An aspartate on a loop sits at the heart of this site, between a largely hydrophobic helical stretch and strands bearing more acidic side chains. It belongs to our target, a transporter associated domain-containing protein from Methylococcaceae.

Target: MEGLVTLSDVLKAIIDDIPILDNDLDPDVVEREDGSWLVDGGLSIQRLKLVTGMEGQLPGESGNSFNTVSGFILFYLEKIPRVADHFTYEEWYFEVVDIDGMRIDKVLIARHH

The starting design is a 73-residue minibinder with two helices: SDLAELERLRRLFNRRFARRLAKLERRAERRARRGGSEVTDEYIENNFRKLRRKAERFDRLFRLALAMILAQQ

Modelled complex:
């Protein structure tokens, strides 16, 4: 009796999988095996700091110039971004890895030691 | 009915799957057009792999549900 799979159980499993197609297959931040992070350009700076352990204020942050990773990159680069654009701020490396139209879509972030 | 509910879920899954696949295909097309980095290639490949695994899981669940419904006849 215990452990039997019912039709309701199977239908619920199907129902539960459907939202995952929209969310979990493209998470907004992923830590890679080498310790770097692949992040969505829309990720908030607050969440970036929580996930990566990045501390302190970024250039322009006190002036409310941006609140997302893509906003910071645009602020720092001061040019139209292109794939492979990169810079280092303190021990943190930032690289544009994908752009969708005019939006920075994915960013690689790594910590130098 | 159970069969109608299963068919509704199949249609919903297929619609969401198609939307997600189209998004990944657009990323792959941008990468092929522009060139890019190994990070971008790895990311795209991993996302296609995950999507394929979800399709395979859905197929197994759908077949199980259908078999259970038919056994109730």
């Amino acid at each position: 009796m215990e452990g039997l799979v019912t039709l309701s159980d199977v239908l619920k499993a199907i129902i539960d999988d459907i939202p995952i197609l929209d969310n979990d297959l493209d998470p907004d931040v992923v830590e890679r095996e080498d310790g770097s992070w692949l992040v969505d350009g829309g990720l908030s700076i607050q969440r970036l700091k929580l996930v990566t352990g990045m501390e302190g204020q970024l250039p322009g942050e006190s002036g409310n110039s941006f609140n997302t990773v893509s906003g910071f990159i645009l602020f720092y680069l001061e040019k139209i971004p292109r794939v492979a654009d990169h810079f280092t701020y303190e021990e943190w490396y930032f690289e544009v890895v994908d752009i969708d139209g005019m939006r920075i879509d994915k960013v690689l972030i790594a910590r130098h030691h | 009915s159970d069969l109608a509910e299963l068919e509704r879920l199949r249609r919903l899954f297929n619609r969401r799957f198609a939307r997600r696949l189209a998004k990944l295909e657009r990323r792959a097309e941008r990468r092929a057009r522009r060139g890019g980095s190994e990070v971008t290639d790895e990311y795209i490949e991993n996302n296609f792999r995950k999507l394929r695994r979800k399709a395979e899981r859905f197929d197994r669940l759908f077949r199980l549900a259908l078999a259970m419904i038919l056994a109730q006849q």

Every verdict on binding comes from a prediction, as does every structure; nothing is measured. All mutations are in the binder, and each step is compared with the current lead, initially the starting design.

## Step 1: R20Q, F58L

Carrying R20Q and F58L, the binder is predicted to bind about as well as before. Position 20 trades its salt bridge with target D26 for a hydrogen bond to target D22 and packing against L21 and L25. Leucine at 58 keeps target I14 and reaches further along that helix. Gains and losses may cancel, and the current lead stays.

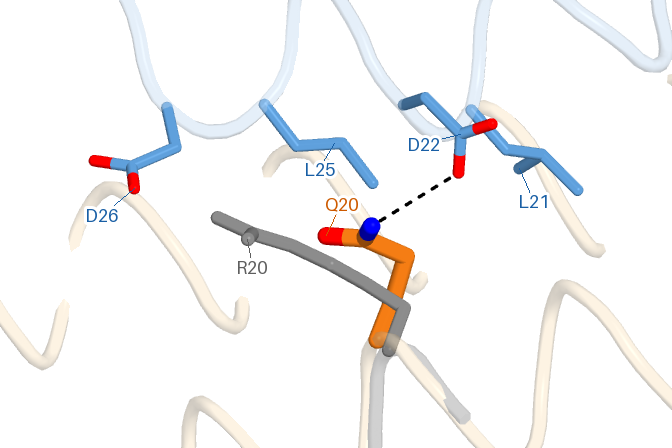
R20Q near target L21, D22, L25 and D26, with the old side chain gray, the new orange and target residues blue. Each close-up shows one of several predicted models, with close polar atoms joined by dashes; the discussion ignores those that don't recur across predictions.

## Step 2: R30K, S37I, V39Y, K50M

The prediction is that R30K, S37I, V39Y and K50M weaken binding, so they are dropped. Binder R30 bridges target D98, D100 and D105, whereas lysine keeps only D98. Position 39 leaves target R32, position 50 leaves target L25, and 37 has no lasting contact either way. Any of these losses could matter.

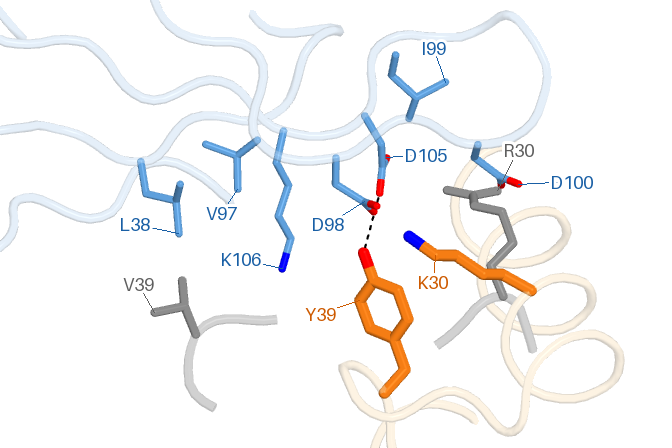
R30K and V39Y with target L38, D98, D100, D105 and K106.

## Step 3: F13Y, R34N, E45A, K54M

Predicted binding after F13Y, R34N, E45A and K54M improves, giving a new lead. Methionine at 54 keeps target L21 and L25 and adds D17 and I20. This broader packing may outweigh the contacts lost at 34, including a salt bridge to target D98, though no mutation is isolated. Position 13 keeps its partners, and 45 stays off the interface.

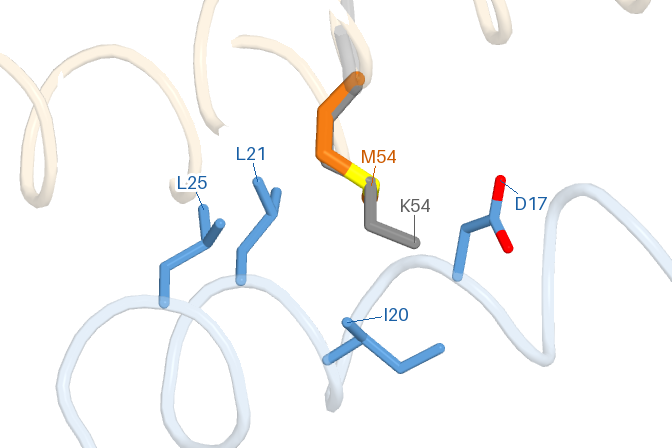
K54M with target D17, I20, L21 and L25.

## Step 4: Y13F, T40L

With Y13F and T40L, the design is expected to bind more strongly, and both are kept. Position 40 exchanges a hydrogen bond to the backbone of target V97 for packing against D98. The restored phenylalanine holds target L21 but loses I18. These contacts do not clearly explain the gain.

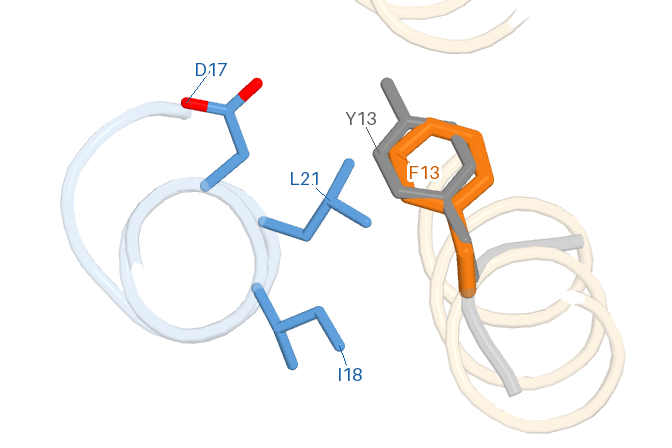
Y13F with target D17, I18 and L21.

## Step 5: D2Q, V39A, Y43R, L61Y

In the model, D2Q, V39A, Y43R and L61Y make binding far worse, and they are discarded. The complex cannot be placed reliably, so we have only the old contacts. Binder L61 lies against target V10, A13 and I14, where tyrosine may be too bulky. Binder Y43 hydrogen-bonds to target D26 and rests on target K106, which might repel arginine. Packing from positions 2 and 39 is also at risk.

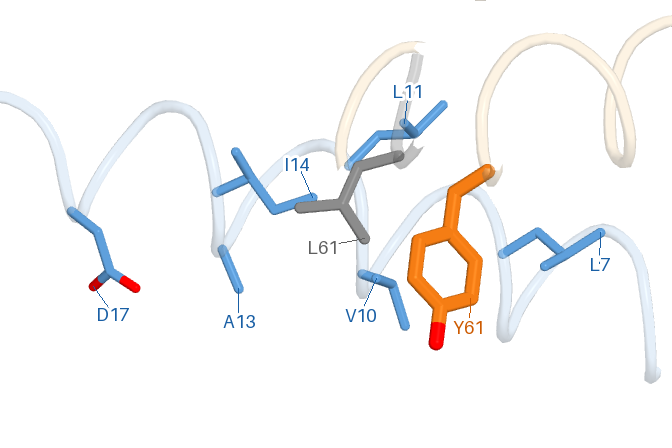
L61Y with target V10, A13, I14 and their neighbours.

## Step 6: L40F, M54L

Computed binding after L40F and M54L is essentially unchanged, so the current lead stands. Leucine at 54 meets the same partners as methionine. Phenylalanine at 40 adds target V97 and K106, but binder R27 loses its bridge to target D98, perhaps offsetting that.

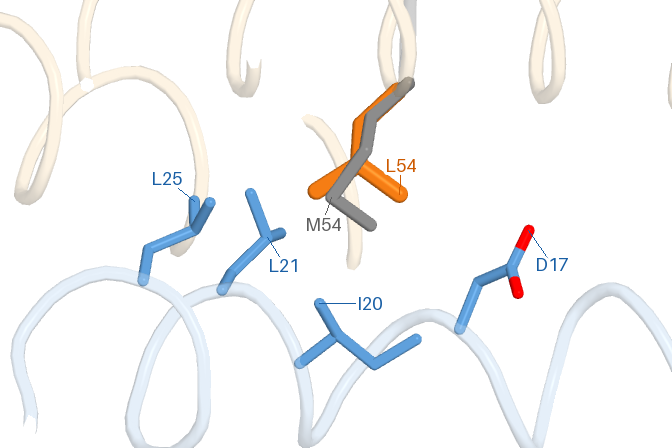
M54L with target D17, I20, L21 and L25.

## Step 7: E42W, M54I

Carrying E42W and M54I, the binder is predicted to roughly match the current lead, and neither is adopted. Tryptophan leans on target R32, which glutamate only grazes. Isoleucine loses target L25 but keeps D17, I20 and L21, suggesting that position 54 accepts several hydrophobic shapes.

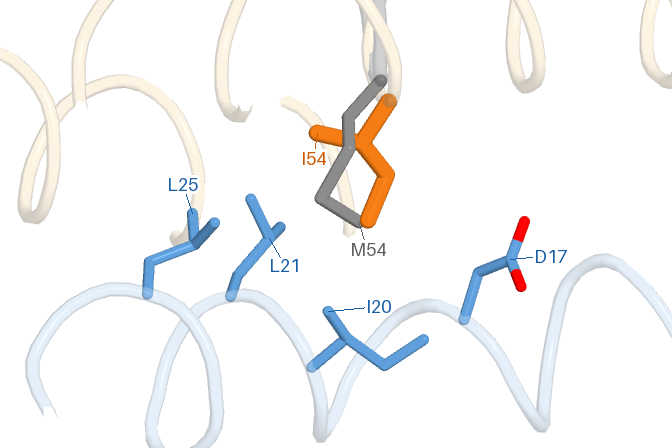
M54I with target D17, I20, L21 and L25.

## Step 8: R16Q, F17W, Y43E, R57M

Together, R16Q, F17W, Y43E and R57M lower predicted binding and are set aside. Positions 16 and 57 lose their salt bridges to target D22 and D17, and tryptophan only brushes target L21. Glutamate at 43 keeps target L38 but loses D26 and K106. A more negative binder plausibly suits this acidic surface less well.

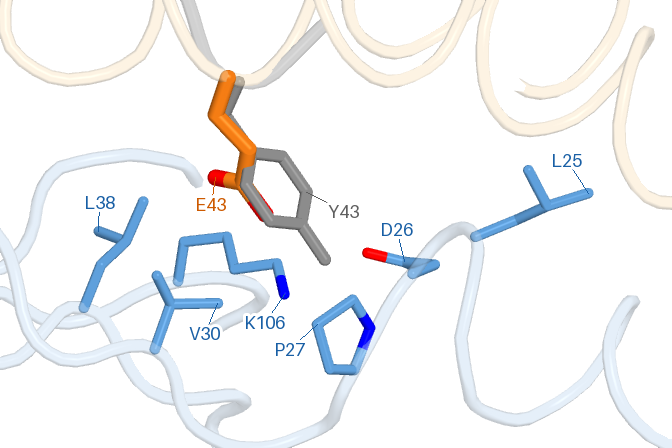
Y43E with target D26, L38, K106 and nearby residues.

## Step 9: V39D, Q72V

Modelled binding after V39D and Q72V falls, so neither is kept. Aspartate gains a salt bridge to target R32 but gives up valine's packing on target L38, while position 72 loses only a glancing contact with target L7. The ion pair may not repay the lost hydrophobic contact.

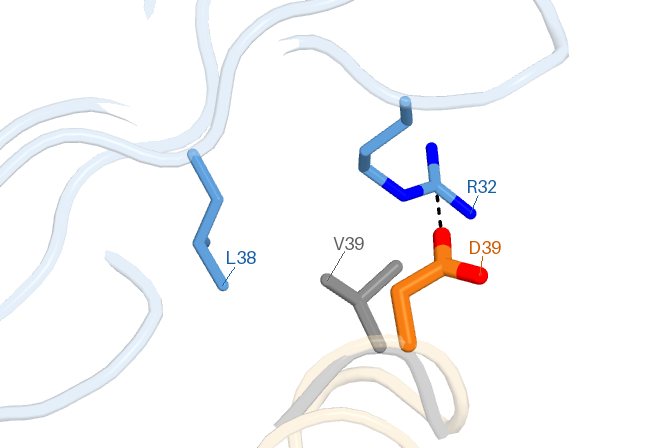
V39D with target R32 and L38.

## Step 10: R30K, L64M

With R30K and L64M, we expect a weaker binder, and the current lead stays. Methionine covers target V10 just as leucine does. Lysine retains target D98 and the I99 backbone but loses D100 and D105. That is the likelier cause, since a compact ammonium group cannot span carboxylates as arginine's broad guanidinium does.

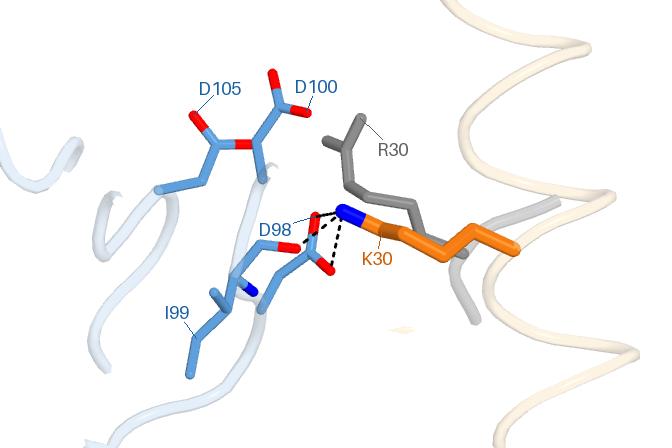
R30K with target D98, I99, D100 and D105.

## Step 11: E5Y, N47Q

The prediction has E5Y and N47Q strengthening binding, and both join the current lead. Position 5, previously without a stable partner, now rests on target L11. Glutamine, a methylene longer than asparagine, turns a marginal contact into hydrogen bonds with target D26 and the L25 backbone. Either or both could account for the gain.

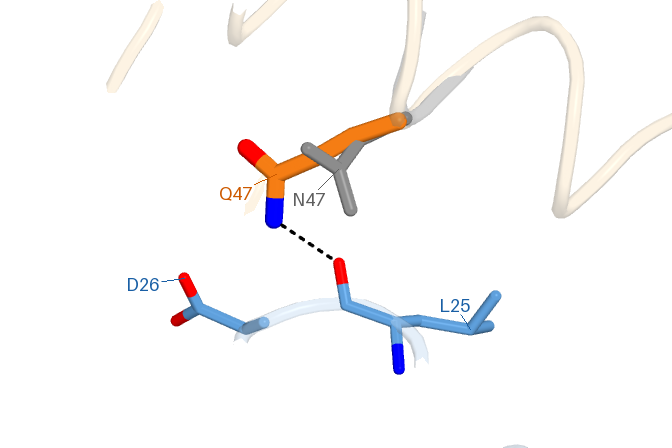
N47Q with target L25 and D26.

## Step 12: L12A, R49A

Predicted binding after L12A and R49A stays about level, and neither is retained. Alanine at 12 scarcely reaches target I18, which leucine covers, and 49 is off the interface throughout. Binder F13 moves into contact with target I18, possibly compensating.

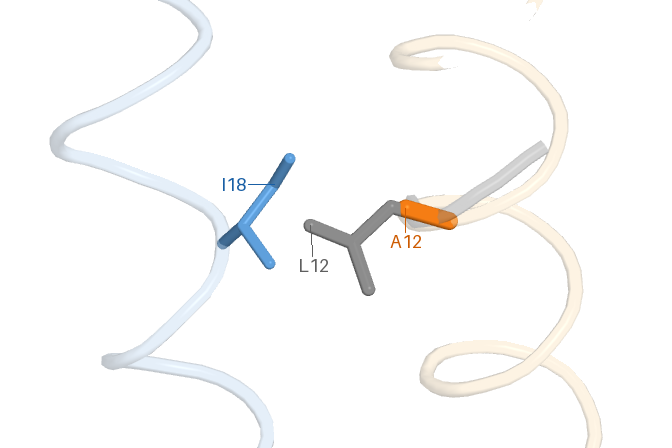
L12A with target I18.

## Step 13: G35T, K50R

Carrying G35T and K50R, the binder is expected to bind much like the current lead, which stays. Arginine keeps target L25 and adds a hydrogen bond to the D24 backbone, while loop position 35 loses a faint contact with target V83. The extra bond may merely replace one to water.

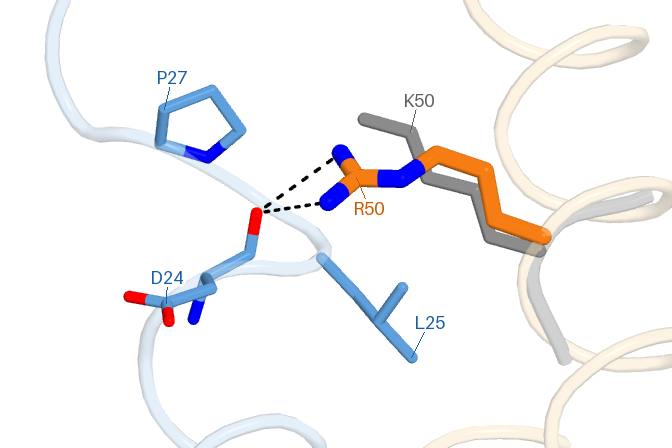
K50R with target D24, L25 and P27.

## Step 14: L51D, M68Y

L51D and M68Y make modelled binding far worse and are dropped. Tyrosine keeps target T6 and L7 and adds V10 and the V5 backbone, while binder L51 only skims target L21 and L25 to begin with. The contacts explain little, but aspartate beside target L25 may be costly to desolvate, and binder Q47 loses its bond to target D26.

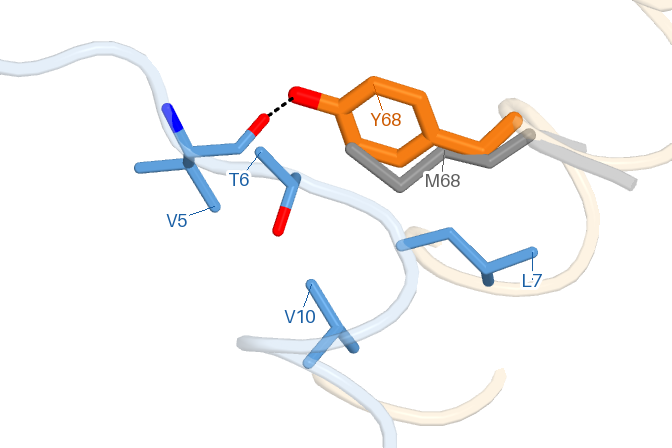
M68Y with target V5, T6, L7 and V10.

## Step 15: R30H, V39I

Computed binding after R30H and V39I drops sharply, leaving the current lead in place. Histidine, shorter and mostly neutral, loses the bridges to target D98, D100 and D105 and the bond to the I99 backbone. Isoleucine keeps target R32 and L108 but loses L38. Position 30 is the stronger suspect, consistent with both lysine variants.

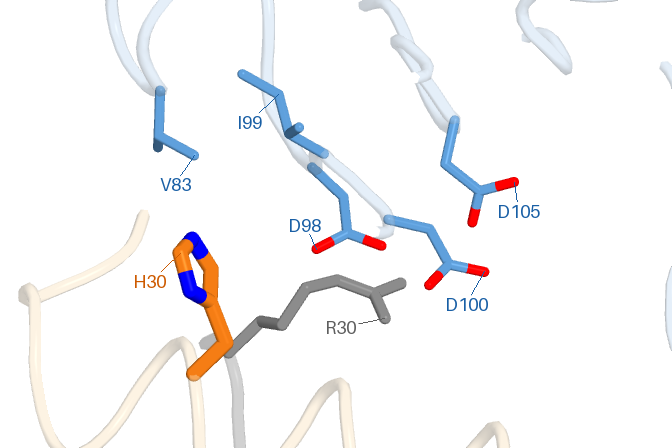
R30H with target V83, D98, I99, D100 and D105.

## Step 16: R27Y, N34G, R57T, L64A

With R27Y, N34G, R57T and L64A, the binder is predicted to be far weaker, and none is kept. Tyrosine hydrogen-bonds to target D105 but forfeits arginine's bridges to target D26, D98 and D105. Threonine loses the bridge to target D17, and positions 34 and 64 withdraw from target V83 and V10. Lost charge pairing and lost packing probably both contribute.

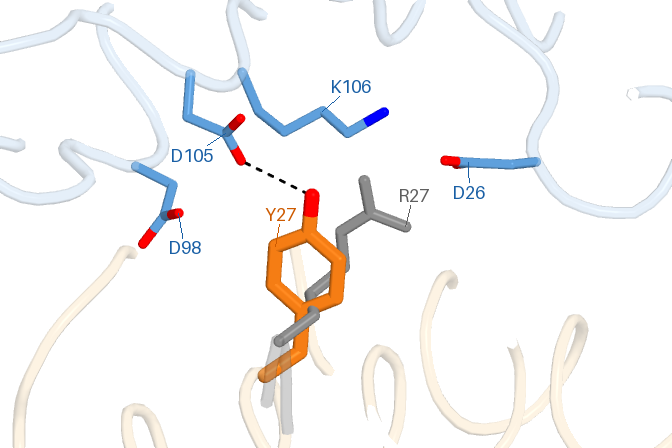
R27Y with target D26, D98, D105 and K106.

## What the target favors

The best design comes from step 11 and is predicted to bind far better than the start. It carries E5Y, R34N, T40L, E45A, N47Q and K54M: SDLAYLERLRRLFNRRFARRLAKLERRAERRARNGGSEVLDEYIANQFRKLRRMAERFDRLFRLALAMILAQQ

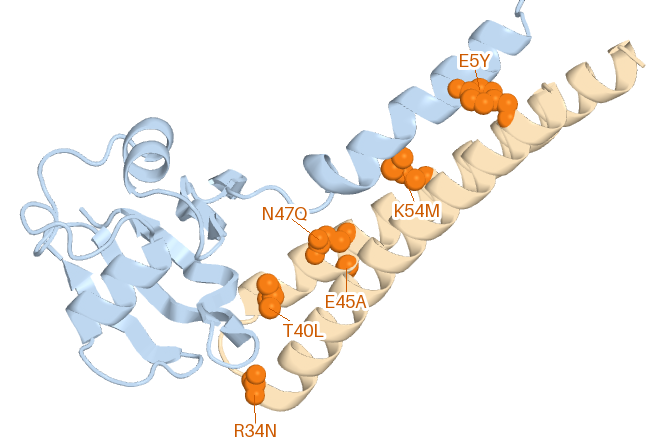
The final complex, target pale blue and binder pale orange, with side chains changed from the start as orange spheres.

Because mutations always come in groups, individual roles remain inferences. The predictions favor binder arginines at 27 and 30, facing the target's aspartate cluster around D98 and D105, and at 16 and 57, facing target D22 and D17. They also favor tyrosine at 43 and glutamine at 47, both long enough to hydrogen-bond with the target's loop aspartate, D26.

Along the target's helical stretch they favor hydrophobic packing from binder Y5, M54, L61 and their neighbours, with leucine or isoleucine apparently tolerated at 54. Against the strands, they favor binder V39 and a sizeable hydrophobic residue at 40. They argue against replacing those arginines, even with lysine at 30, and against acidic side chains at binder positions 39, 43 and 51.